# Side-chain replacements in a minibinder against ribosomal protein bS20

The starting design was a 76-residue minibinder that laid two helices against bS20, a protein of the small ribosomal subunit, here from Thermodesulfobacteriota. All structures and effects below came from a computational model, so they are plausible predictions that no experiment has checked.

Target sequence: MPQHKSAEKELRQSERRRLRNRTFKSRVKTEIKKFLSLLENNDLDAAERQLRVAQSLLQKGVSKGIFHKNKAGNKISELFSKLNQAKIKTSVQTVAEA

Starting binder sequence: PSSLERLKMKLKATILPQIKAGIKKIKKKIKHLIKLIIEAITNGASDRTQNKISTAPSDIRDDIDDLADLMKEYAA

The predicted pose of the binder on its target:
């Protein structure tokens, strides 16, 4: 018999997949947290690089079926908006001080 | 109960602590947000404090979504 499945095997495989997905989600949250920390410190160049890392992981999570495309897209857009707001604020402060 | 049913109960037992931890994490974040808001009202908000206040709702929403996913797994 080429296929030999039981409900217990399916359940254990599902549990392993759930745990792997949780680990991936935790990694994504960690990289987003690093991005936000870099924004807080006004390190905009490092923050932009870190945003690209987070974006890549969010898109990979969509490909893996871990994230819904729309939710990942909304999160990516939110992070870019926060970066752009920080860039605008820094530009305004630089002009005012000059 | 069948061996399958015992396995399901065992797996649900592993999920329950994660649900409890998720609730605790959300409560902690809400308490911290309230503290930041009170500080902003009382002493004015620094840029750092204002950024944390603006970010916290999205962060908390993400944790609530994760908790909802765990609850769906627990109910299955």
């Amino acid at each position: 018999m080429p296929q030999h499945k039981s409900a217990e095997k399916e359940l254990r495989q599902s549990e392993r997949r759930r745990l792997r997905n949780r680990t991936f989600k935790s990694r994504v949250k960690t990289e987003i947290k690093k991005f936000l920390s870099l924004l807080e410190n006004n390190d905009l160049d490092a923050a932009e690089r870190q945003l690209r890392v987070a974006q890549s992981l969010l898109q990979k999570g969509v490909s893996k079926g871990i994230f819904h495309k729309n939710k990942a897209g909304n999160k990516i857009s939110e992070l870019f908006s926060k970066l752009n707001q920080a860039k605008i604020k820094t530009s305004v402060q630089t002009v005012a001080e000059a | 109960p069948s061996s399958l049913e015992r396995l399901k109960m065992k797996l649900k037992a592993t999920i329950l602590p994660q649900i409890k931890a998720g609730i605790k994490k959300i409560k902690k974040k809400i308490k911290h947000l309230i503290k930041l808001i009170i500080e902003a009202i009382t002493n004015g908000a620094s840029d750092r404090t204002q950024n944390k206040i603006s970010t916290a709702p999205s962060d908390i929403r993400d944790d609530i979504d994760d908790l909802a996913d765990l609850m769906k797994e627990y109910a299955a």

The binder's first helix rested L4, L7 and L11 against the target's N-terminal stretch, from A7 to E15. Its second helix was mostly polar at the interface, with D62, D63, D65, D66 and D69 facing target lysines K25, K29, K71 and K75. Each design was made from the best one so far, called the template, and compared with it.

## The charged face of the second helix

The first design, D62E, changed a binder aspartate that formed a salt bridge with target K75. It was predicted to diminish binding and was set aside. The model could not place this binder reliably, so there were no new contacts to interpret. Glutamate keeps the charge and adds a methylene group, which suggests that side-chain length mattered here.

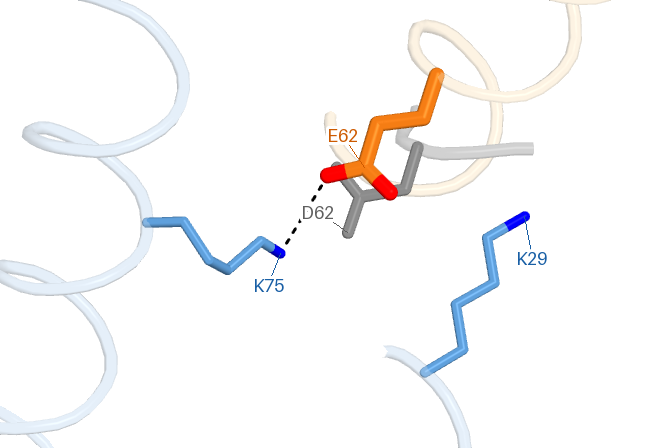
D62E beside target K29 and K75, with the old side chain in gray, the new one in orange and target residues in blue. Dashes in these pictures mark polar contacts in a single prediction; a bond that most other predictions lack is treated as absent in the text.

K52R replaced a lysine earlier in the same helix that only grazed target E40. The replacement was predicted to boost binding, and this design became the template. R52 formed a salt bridge with E40, probably because arginine's longer reach and broad charged group met the carboxylate more easily. Elsewhere, binder K8 lost its packing against target L11, and binder Q18 its hydrogen bond to target R18.

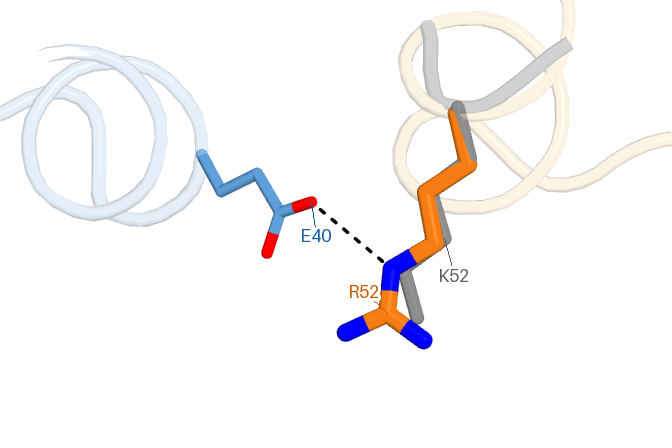
K52R and target E40.

In D66P, proline took the place of a binder aspartate paired with target K29. Predicted binding diminished sharply, and the template was kept. No dependable binding arrangement emerged. Proline removes the charge and cannot donate the backbone hydrogen bond that a helix needs, and either loss could have contributed.

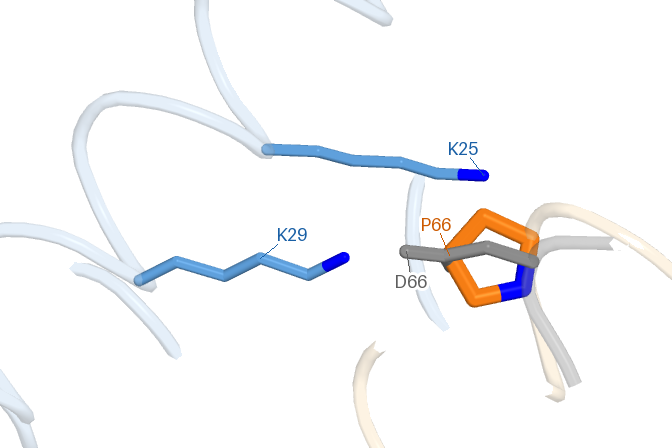
D66P laid onto the template's pose, with target K25 and K29.

D47A+D62Q altered two aspartates of the second helix, which bridged to target K89 and K75 respectively. Together they were predicted to diminish binding greatly, and neither was carried forward. The binder's position was again uncertain. Removing two negative charges opposite a lysine-rich surface was the likely cause, but the cost could not be divided between the replacements.

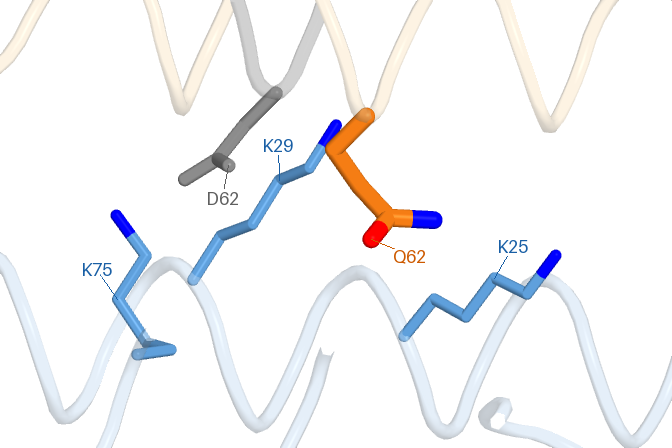
The D62Q replacement, with target K25, K29 and K75.

D66Y returned to the aspartate that paired with target K29. The model predicted a steep drop in binding, so D66 stayed. It also failed to settle on a trustworthy complex. Tyrosine fits a helix much more readily than proline does, so the shared outcome pointed to the missing carboxylate, although the ring's bulk may have added its own penalty.

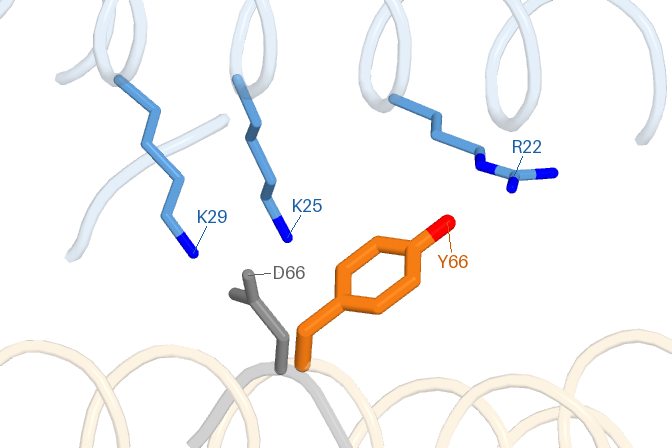
D66Y among target R22, K25 and K29.

## Around the target's N-terminal helix

L4H changed a leucine near the start of the binder's first helix, which packed against target A7 and E8 and made a backbone hydrogen bond to E8. This design was expected to diminish binding and was dropped. The histidine still touched A7 and reached target L11, but no longer engaged E8. A flat, more polar ring probably fitted this spot less well than leucine did.

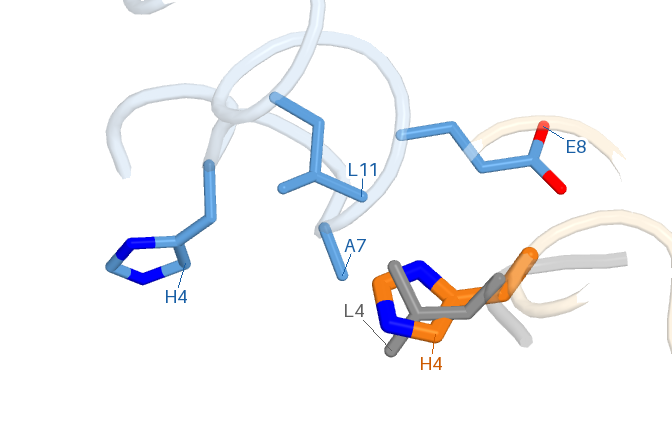
Binder replacement L4H, with target H4, A7, E8 and L11.

L70D put an aspartate late in the second helix, where the leucine had made no consistent contact with the target. It was predicted to boost binding strongly, and the design became the template. D70 formed salt bridges with target R18 and R22, most likely helping by extending the binder's acidic row to these arginines. The first helix's contacts shifted too: binder I15 now packed against R18, and binder Q18 moved its hydrogen bond from R22 to R18.

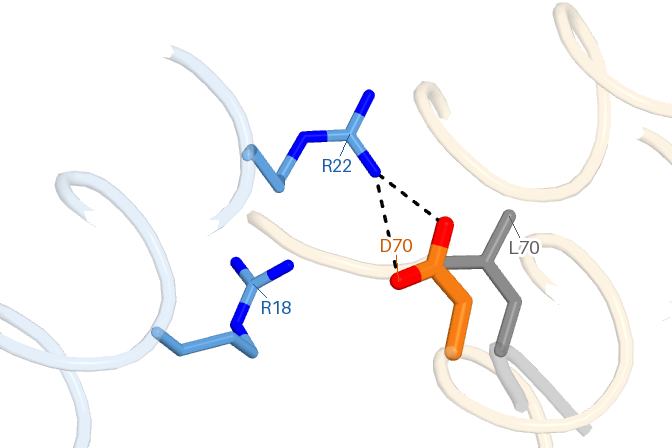
L70D with target R18 and R22.

Next came K8R, at a first-helix lysine that lay against target L11 in this template. Predicted binding was essentially unchanged, and the template kept its lysine. Arginine made the same contact, presumably because both side chains offer a hydrocarbon stem that can rest on a leucine.

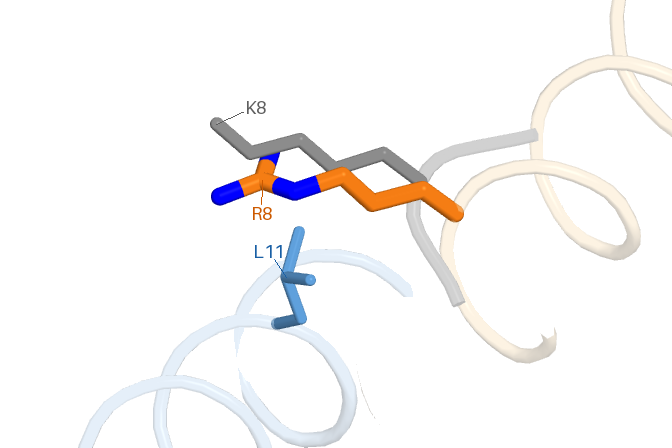
K8R next to target L11.

D70A cut the binder aspartate that bridged target R18 and R22 back to a methyl group. Binding was predicted to diminish, so D70 was retained. Alanine had no lasting contact with the target, and a new salt bridge from binder E73 to R18 apparently did not make up the difference. With both leucine and alanine behind aspartate, the benefit at position 70 seemed to depend on the carboxylate, beyond any effect of removing leucine.

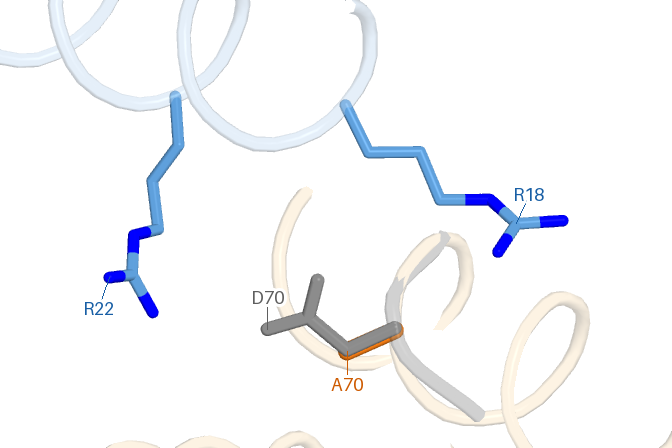
D70A with target R18 and R22.

K8E reversed the charge of the binder lysine resting on target L11. The prediction was diminished binding, and the template stood. Glutamate still packed against L11, so the contacts did not explain the result. One possibility is longer-range repulsion from target E8 and E15, which neither lysine nor arginine would suffer.

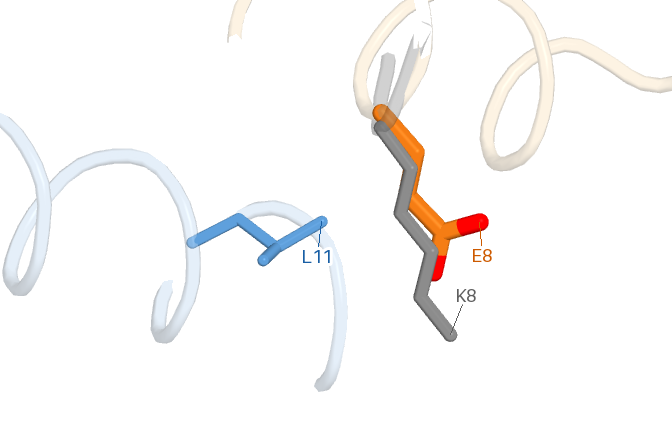
K8E next to target L11.

I15D replaced the first-helix isoleucine that packed against target R18. It was predicted to diminish binding severely and was not kept. The aspartate did form a salt bridge with R18, as did binder E73, but it also sat close to the negatively charged target E15. Hydrogen bonds were lost from the binder's L4 backbone, Q18 and S54 to target E8, R18 and K82, respectively. Repulsion and the loss of a nonpolar side chain probably unsettled the wider interface. A salt bridge has to be judged together with the other charges around it.

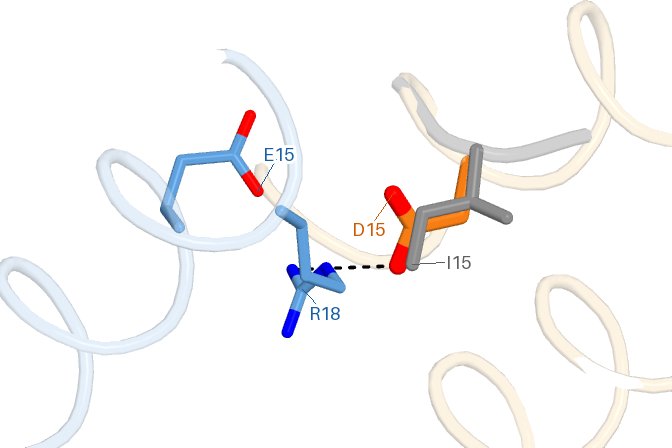
I15D with target E15 and R18.

## Near target L36 and E40

K8R+N51F combined a replacement at the binder lysine on target L11 with one at a second-helix asparagine that had no stable target contact. The pair was predicted to boost binding, and both entered the template. R8 packed against L11 as lysine had, while F51 settled against target L36, L39 and E40. Because K8R alone had made no clear difference to the same template, the gain most likely came from the phenyl ring covering this largely nonpolar patch.

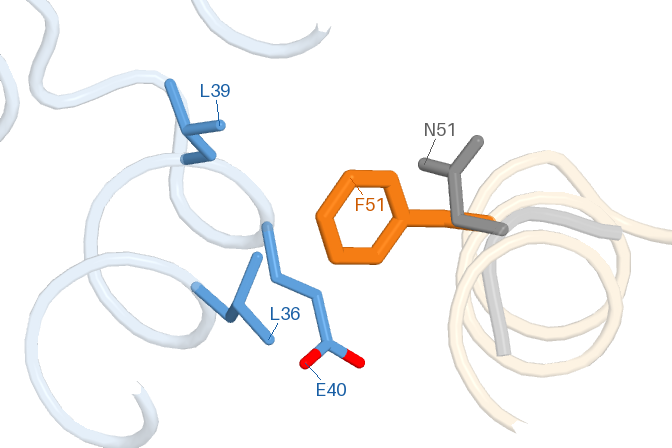
The N51F replacement, with target L36, L39 and E40.

One helical turn along, T55V changed a binder threonine that packed against target L36 and K82. The model predicted about the same binding, and threonine stayed. Valine, which has nearly the same shape with a methyl in place of the hydroxyl, kept both contacts. In this template, shape therefore seemed to matter more than the hydroxyl.

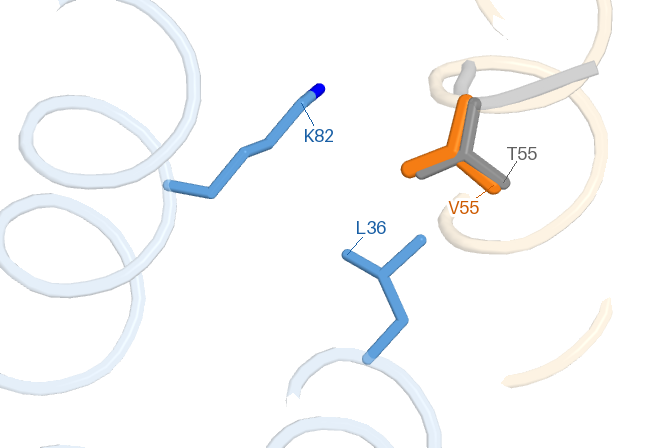
T55V beside target L36 and K82.

## Polar positions on the first helix

T14K+Q18E changed two binder residues: T14 only brushed target E15 and R18, while Q18 hydrogen-bonded to target R18 and lay against R22. The design was predicted neither to boost nor to diminish binding appreciably, and it was not adopted. K14 remained at the margin, whereas E18 formed salt bridges with both arginines and kept the packing on R22. Binder D70 already supplied negative charge there, so another acid may have added little, or the two replacements may have offset each other.

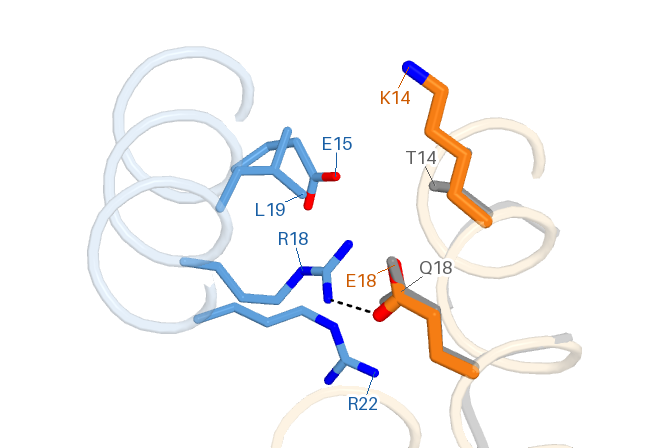
T14K+Q18E with target E15, R18, L19 and R22.

S3P replaced the binder serine that hydrogen-bonded to target E8. Computed binding held roughly level, leaving the template as it was. Proline made no persistent target contact, and the backbone hydrogen bond from binder L4 to E8 disappeared as well. These bonds at the helix tip were probably worth little, and proline is generally tolerated much better in a helix's first turn than in its middle.

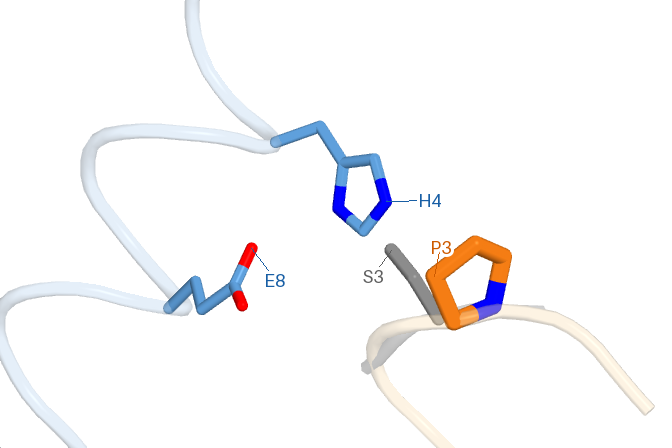
S3P near target H4 and E8.

## The middle and end of the second helix

S58K lengthened a binder serine that hydrogen-bonded to target K75 and E78. This replacement was predicted to diminish binding, and serine was retained. The lysine packed against E78 and formed a salt bridge with it, but the bond to K75 was gone. A small hydroxyl can serve neighbours of opposite charge, whereas lysine likely suited only the acidic one.

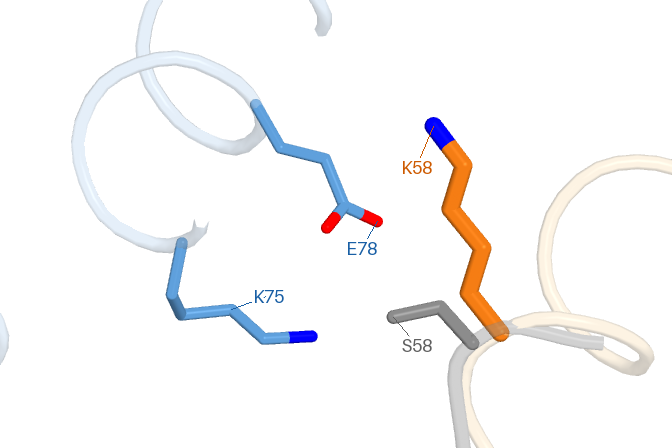
S58K with target K75 and E78.

M71I exchanged a binder methionine that had no regular contact with the target. It left predicted binding about where it was and was not carried forward. Isoleucine did not engage the target either, as might be expected for a swap between nonpolar residues outside the interface.

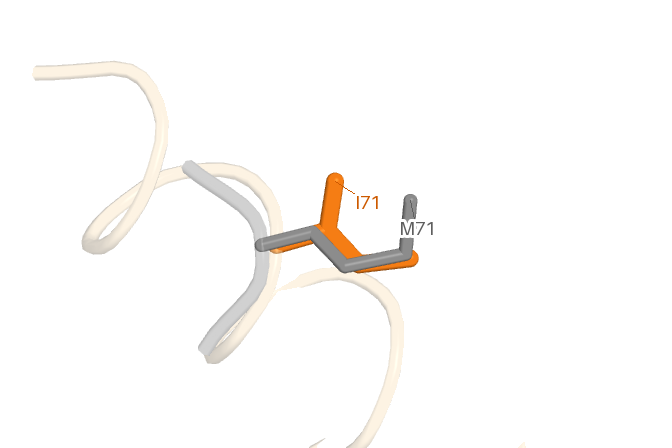
M71I, with no target residue close enough to be drawn.

## The whole interface

The best design overall was K8R+N51F+K52R+L70D. Compared with the start, it was predicted to boost binding by a large margin, and its interface was modelled with confidence.

Final binder sequence: PSSLERLRMKLKATILPQIKAGIKKIKKKIKHLIKLIIEAITNGASDRTQFRISTAPSDIRDDIDDLADDMKEYAA

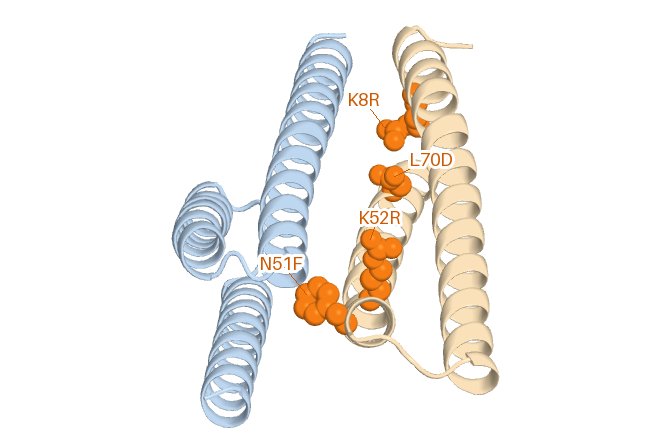
The final complex, with the target in pale blue, the binder in pale orange and the side chains that differ from the start as orange spheres.

Against this target, the predictions favored a row of short acidic side chains on the binder's second helix. In the final model, D62 paired with target K75, D65 with K71, and D63, D66 and D69 with the K25 and K29 patch. D70 continued the row to target R22, though its bridge to R18 was no longer present. Single replacements supported aspartate at 62, 66 and 70, while the case for the others rested on contacts alone. Earlier in that helix, the predictions favored phenylalanine at 51 over target L36 and L39, arginine at 52 opposite target E40, and a small hydrogen-bonding residue at 58.

On the first helix, the modelled interface relied on nonpolar packing by binder L4, L7, L11 and I15, with either lysine or arginine at position 8. Binder positions 3, 55 and 71 tolerated the replacements tried, as did 14 and 18 when changed together. The predictions argued against lengthening D62, stripping charge from the acidic row, or placing histidine at 4 or lysine at 58. They also argued against acids at 8 and 15: although the target is rich in positive charge, the stretch facing those positions carries glutamates of its own.